Shaping a minibinder against 6-carboxy-5,6,7,8-tetrahydropterin synthase

A proline sits in a loop of our target, 6-carboxy-5,6,7,8-tetrahydropterin synthase from Gammaproteobacteria. The site around it offers leucines, a lysine, aspartates and backbone groups able to form hydrogen bonds. Every structure and every shift in binding here comes from a computer model judging predicted interfaces, with nothing measured.

Target sequence: MTRLFVNRLTVIDFSYLDPHRGLLGESWLVDVELEGGLDAQGMVLDFAEVKRQVKQSLDQHFDHKLLVPNANPGLKLTQQGEMLELRFTLDNGRFIHHRSPTDAICLIDALRIDSEAVTQAIEATLTPLMPTNVKRLGIHLYPEPCDGAGYQYSHGLQQHAGNCQRIAHGHRSPIQILRNGQRDATLEQEWAARWRDIFICSRSYVQGENVEDGVRYLQIAYQAAQGPFELQLPASCCYLIDTDSTVENLAQHIAETLKAEHPSEHFLVRAYEGVGKGAIGEA

Starting 90-residue binder: MLKIFKSLSRSYQNVFILQFAVFSDEGMSDEEMKELVKELSKKDAKELRKIVKKVVKELKSGKFQHKDVKEKKDEYIKRANRLIEILEEK

Modelled complex:
């Protein structure tokens, strides 16, 4: 038996529901290990084929989706044709309502979403796709190491032609802020706190608001190419902007907000969209 | 019910049983549960049984949960234990 590995094969970007923290954005690196006998070419599976099959399957089944813990007692699901509707009651009694085409949701057989539960789901999805000489498949999921500040956000882009149109998907993103040419760790941490576990959306997506049990909720919805999307969550978990939430617009928004607070200074902001990519804003 | 259930992918079939047998307002009768469980493979039934046992453990823990869940705790446990029995008979 021979073992192959591929480190940092891809990144999965998604949102998930947590009974304590609510709606979270996440970005996990994916490492893969395969164990098997050699084929007629003396290979378990070549690296290009491993990368292609694993990435294609992760993109189809996990990436840019809302991961939902289907065994959590706070979850109520309803299927309405090609739509899946859920209400998720948090431990503190607040709730999140989400309605979308079924393909925008990934149901995980667990009480909570964590790396173990998602690993098991990925392994179950991938194992039937492996050739018969592959005896074992191992998946390791982890966030990118980050020495500085970062935030976890969820969003959707109504006019996006691909999966970023899904109303609840997201990222774990580092942030770097230069104040007059110098890194300012205090500003970085303060902004990360401002966007802790946040849903960012255009003000234009807000359809209404309501109060339930003393908590104010925003009702967010749009029609997109994949279908209708609806999200209702506590207003305190939302950050409204006057643009679409592209990483370019987010970087510029941060820079302009800091400039408005400190008009005589210069700000350069590197805002990431998950792992290894992002945009720069300046004001 | 059975027609809708058969149209679901295998991963959603376990979710459907758990949600409607245990957590729904109405629950499921024993006959409805047996009908759906009959459609599962032995592997999928074993996996569902493991998950339902974890649900029972979580509900019994006394861990803080919202009042709506706490009010239905005993009913959910009763339904989950019945589902476990049906899964074991498979």

That proline is target P73, initially touched by binder F23 and V69. The binder's second helix also lays Y12 and V15 against target L107, while its fourth meets target D109 and L111. Each design changes the best binder so far, the incumbent.

Q: How does F23→Y fare compared with the starting binder?

A: It is predicted to fare far better and becomes the incumbent. In the second helix, F23 rests on target P73 and hydrogen-bonds through its backbone to target K76. Tyrosine keeps the proline contact, adds target N72 and bonds instead to the backbone of target A71. Its hydroxyl plausibly helps seat the ring in this setting.

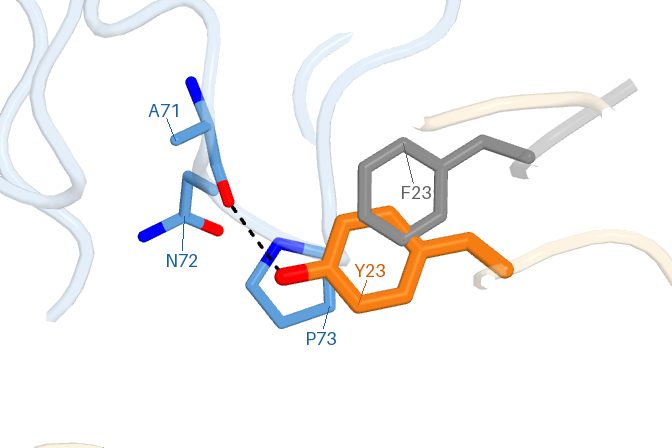
F23→Y beside target A71, N72 and P73, with the old side chain gray, the new one orange and target residues blue. Throughout, dashed lines are the polar contacts of just the one model drawn; the text follows the consensus of the predictions, so the two can differ.

Q: Claim: L18→K + Y23→V binds better than the incumbent. Agree or disagree?

A: Disagree; predicted binding is far worse. Binder L18 and Y23 cover the target loop from A71 to P73, and the new design cannot be placed reliably. Putting charge at a nonpolar contact and removing a ring could each be responsible.

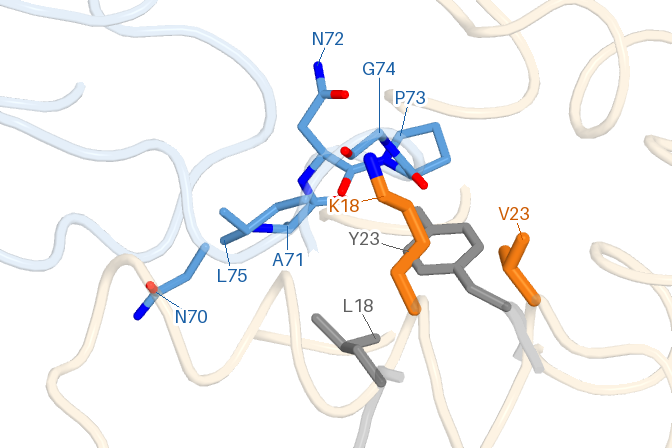
L18→K + Y23→V, overlaid on the earlier pose, beside target N70 through L75.

Q: E47→R + V69→A: good idea or bad idea for binding?

A: Good idea; predicted affinity rises, and both changes carry forward. In the fourth helix, E47 has no steady partner, whereas arginine forms a salt bridge with target D109. In the fifth, alanine touches target P73 as valine does. Binder I51 also gains target A71 and A110. Either change might account for the improvement.

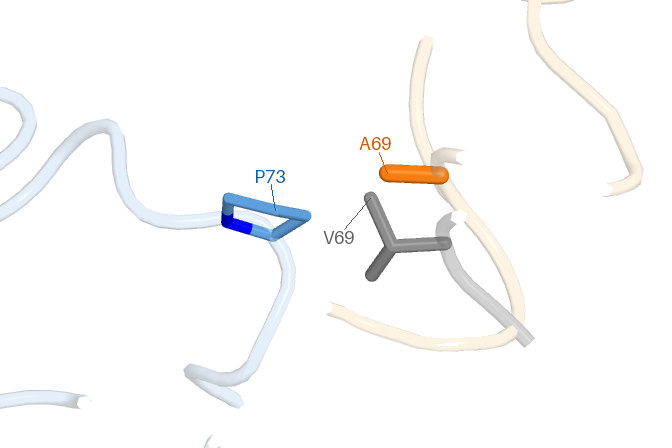
V69→A beside target P73.

Q: Can I order A69→V without worrying about losing binding?

A: No, binding is expected to drop, so alanine stays. Both residues touch target P73, but with valine, binder I51 loses target A71 and A110 while binder H66 gains target T89 and D91. This reversal isolates position 69, where the smaller side chain probably lets the neighboring helix settle against the target.

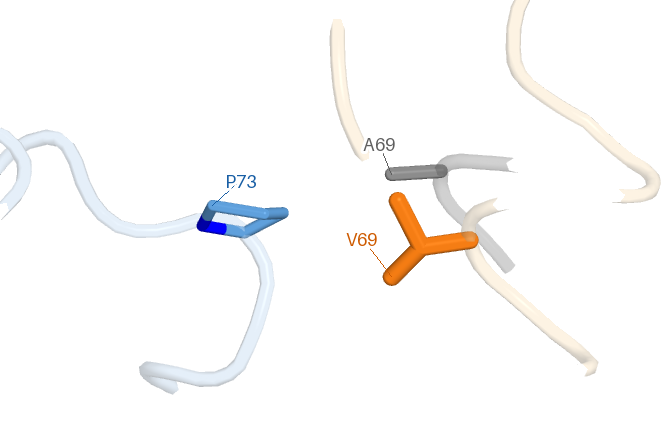
A69→V beside target P73.

Q: How does Y12→R + Q19→F compare with the incumbent?

A: It fares far worse in the model. In the incumbent, Y12 leans on target Q79, and Q19 hydrogen-bonds to the backbone of target L75 and L77. No dependable pose emerges after the changes. Phenylalanine's side chain cannot make those bonds, a likely cost, though arginine may share the blame.

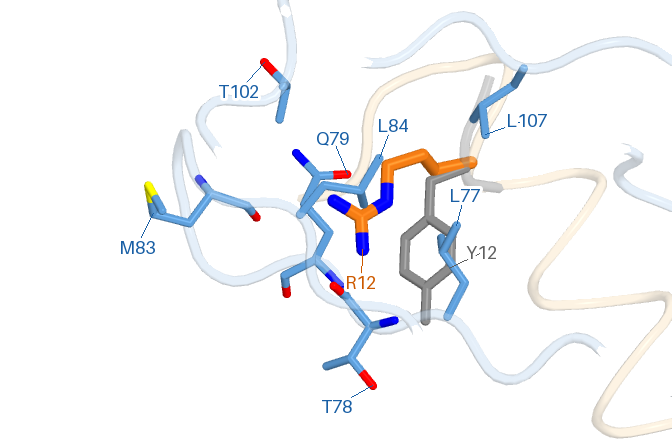
Y12→R, overlaid on the earlier pose, near target L77, Q79 and L107.

Q: Claim: R47→D + H66→I makes a better binder. Agree or disagree?

A: Disagree; it is computed to bind worse. Aspartate gives up the salt bridge to target D109 and shares that residue's negative charge. In the binder's loop, H66 touches target P73 and G74, while isoleucine keeps only the proline. Either loss could matter.

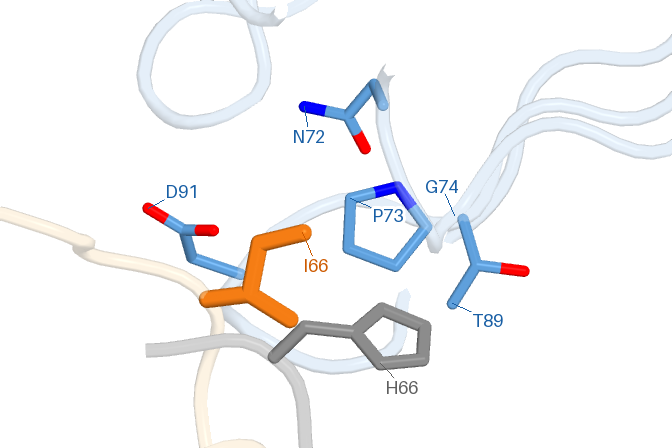
H66→I near target P73, G74 and T89.

Q: Y12→Q + A80→L: good idea or bad?

A: Bad idea; modelled binding drops. Glutamine replaces tyrosine's packing against target Q79 with a hydrogen bond, but binder R47 loses its bridge to target D109. Position 80, in the fifth helix, has no lasting target contact either way, so any effect there is presumably indirect. A new hydrogen bond need not mean a net gain.

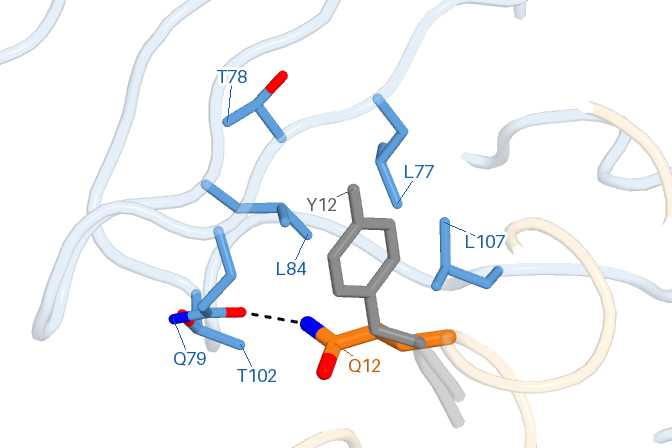
Y12→Q near target L77, Q79 and L107.

Q: Can I order E58→F + H66→R without losing binding?

A: Yes, binding is predicted to improve, and this becomes the incumbent. In the fourth helix, phenylalanine surrenders glutamate's salt bridge with target R112, keeps target L111 and reaches target P73, both suitably nonpolar partners. Where histidine simply rests on target P73 and G74, arginine hydrogen-bonds to the backbone of target P73 and L75, despite the nearby positive charge of target K76. The binder shifts, and its Y12 now bonds to the backbone of target L107. This design alone cannot divide the credit.

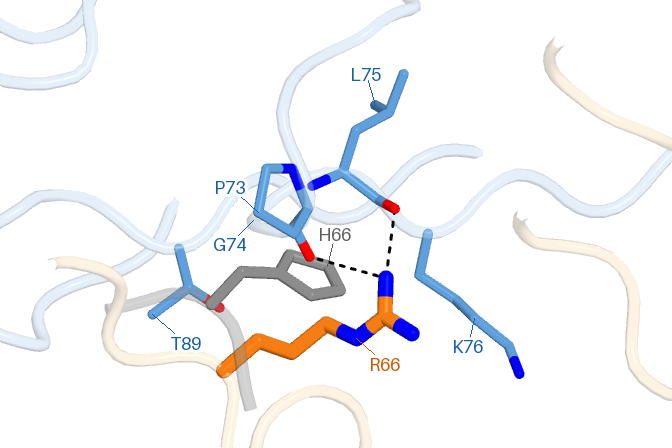
H66→R, with the old binder overlaid on the new pose, near target P73, L75 and K76.

Q: How does R10→K + Y23→F fare next to the incumbent?

A: About equally, by prediction, so the incumbent stays. In the second helix, lysine keeps arginine's contact with target P128 but not A124. Phenylalanine still lies against target A71 and P73, without the hydrogen bond. Tyrosine's earlier advantage therefore seems to depend on its surroundings, unless lysine is compensating here.

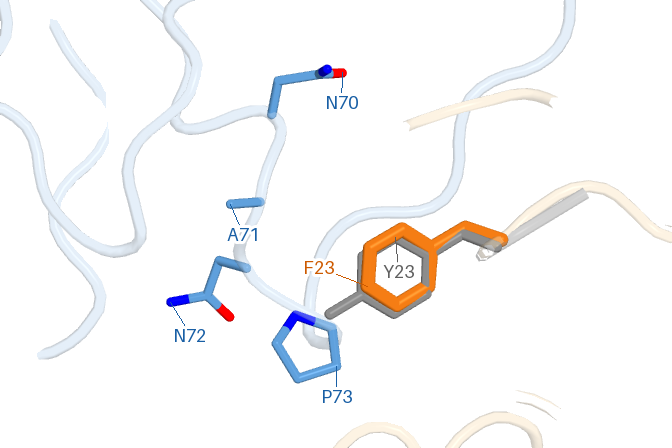
Y23→F beside target N70 through P73.

Q: Claim: S11→F + F64→W beats the incumbent. Agree or disagree?

A: Disagree; computed binding is far worse. Binder S11 grazes target A121, A124 and T125, while phenylalanine only brushes target L107. At loop position 64, both rings meet target P73. The pose moves, and binder Y12 and V15 lose their hydrogen bonds to the target. Added bulk at either site may be unseating the second helix.

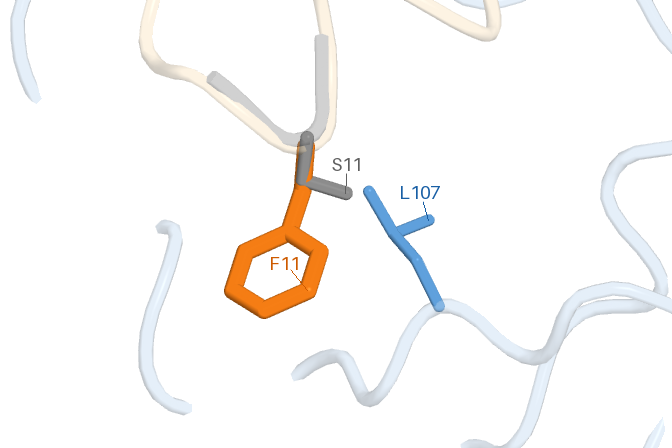
S11→F, with the old binder overlaid on the new pose, near target L107.

Q: F64→Y: good idea or bad idea?

A: Bad idea; predicted binding falls. The ring still meets target P73, but the binder shifts, and its Y12 loses the bond to target L107. Perhaps this spot accommodates an extra hydroxyl poorly, though the local contacts do not show why.

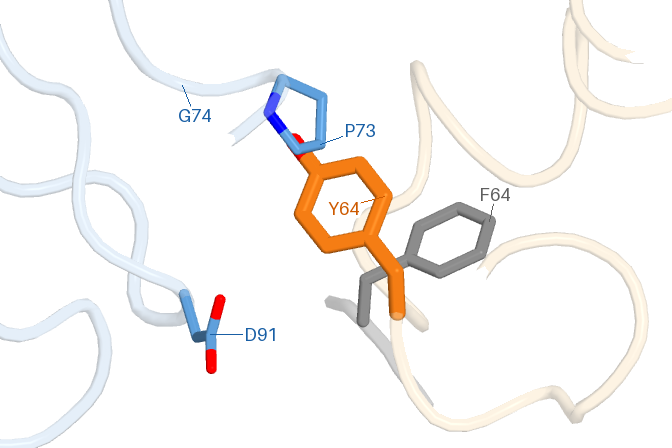
F64→Y, with the old binder overlaid on the new pose, near target P73, G74 and D91.

Q: Can I order Y12→K + R66→H and count on keeping binding?

A: No, the model expects a drop. Lysine finds no stable partner where tyrosine holds target L107. Histidine touches target G74 and hydrogen-bonds to target T89, but lacks arginine's bonds to the target backbone. Both losses plausibly contribute.

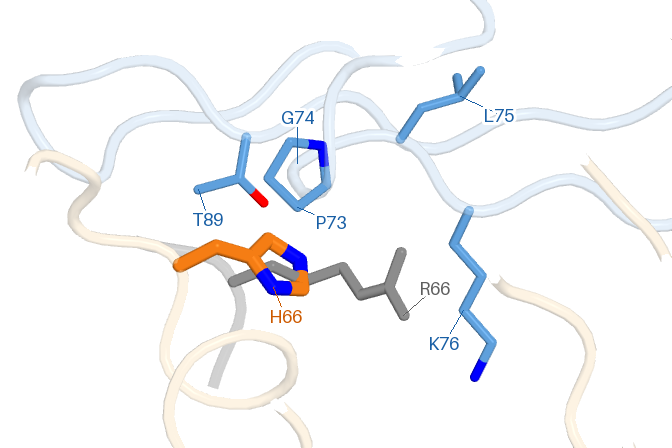
R66→H near target P73, G74, L75 and T89.

Q: Briefly, how does R66→F compare with the incumbent?

A: It is predicted to fare far worse. Phenylalanine sits against target P73 and G74 but cannot reproduce arginine's hydrogen bonds. The pose shifts, costing binder Y12 and Q19 bonds to target L107 and N70, respectively. This lone change suggests that position 66 benefits from a long hydrogen-bond donor, which fits the histidine and isoleucine designs too.

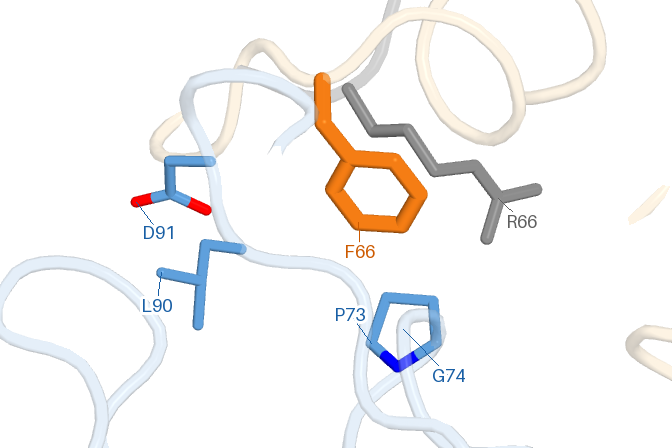
R66→F, with the old binder overlaid on the new pose, near target P73, G74 and D91.

Q: Claim: R10→E + N14→V improves on the incumbent. Agree or disagree?

A: Disagree; modelled binding is worse. Binder R10 lies against target A124 and P128, and binder N14 skims target D109. Neither replacement keeps a steady contact, and the second helix lets go of target L107 as the pose moves. The shorter reach at position 10 may matter, but the changes are not tested apart.

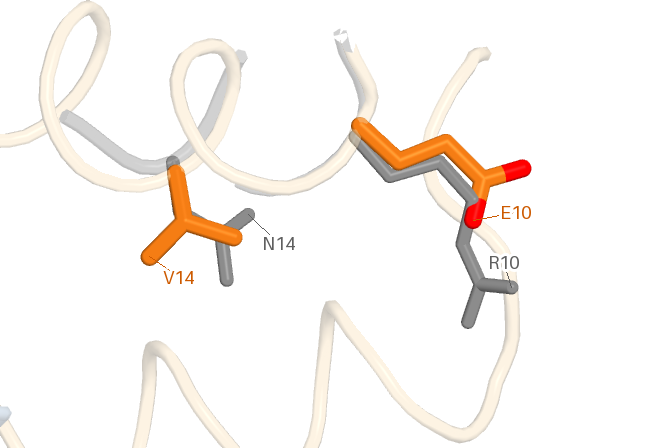
R10→E + N14→V, with the old binder overlaid on the new pose and no target residue near enough to draw.

The top-ranked design carries F23→Y + E47→R + E58→F + H66→R + V69→A. It is predicted to bind far better than the start, with a confidently modelled interface.

Its sequence: MLKIFKSLSRSYQNVFILQFAVYSDEGMSDEEMKELVKELSKKDAKRLRKIVKKVVKFLKSGKFQRKDAKEKKDEYIKRANRLIEILEEK

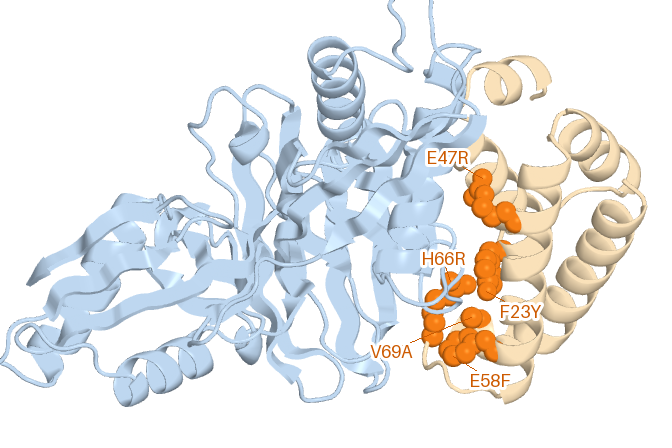
The whole final complex, target pale blue and binder pale orange, with side chains that differ from the start as orange spheres.

So what does this target want? The predictions favor a nonpolar enclosure around target P73, built from binder Y23, F58, L59, F64 and a small A69, with phenylalanine apparently acceptable at 23 once the rest is in place. They favor arginine at binder position 66, bonding to the target backbone. Along the second helix, they favor Y12 against target L107, nonpolar V15 and L18, polar Q19 at target N70, and a long, positive side chain at 10. Binder R47 belongs to the best design, but its salt bridge is absent from the final interface, so its own worth is uncertain.

The predictions argue against valine at binder position 69, tyrosine at 64 and phenylalanine at 66. Less directly, through paired changes, they warn against removing the rings at 12 and 23, placing acids at 10 or 47, and adding bulk at 11 and 64.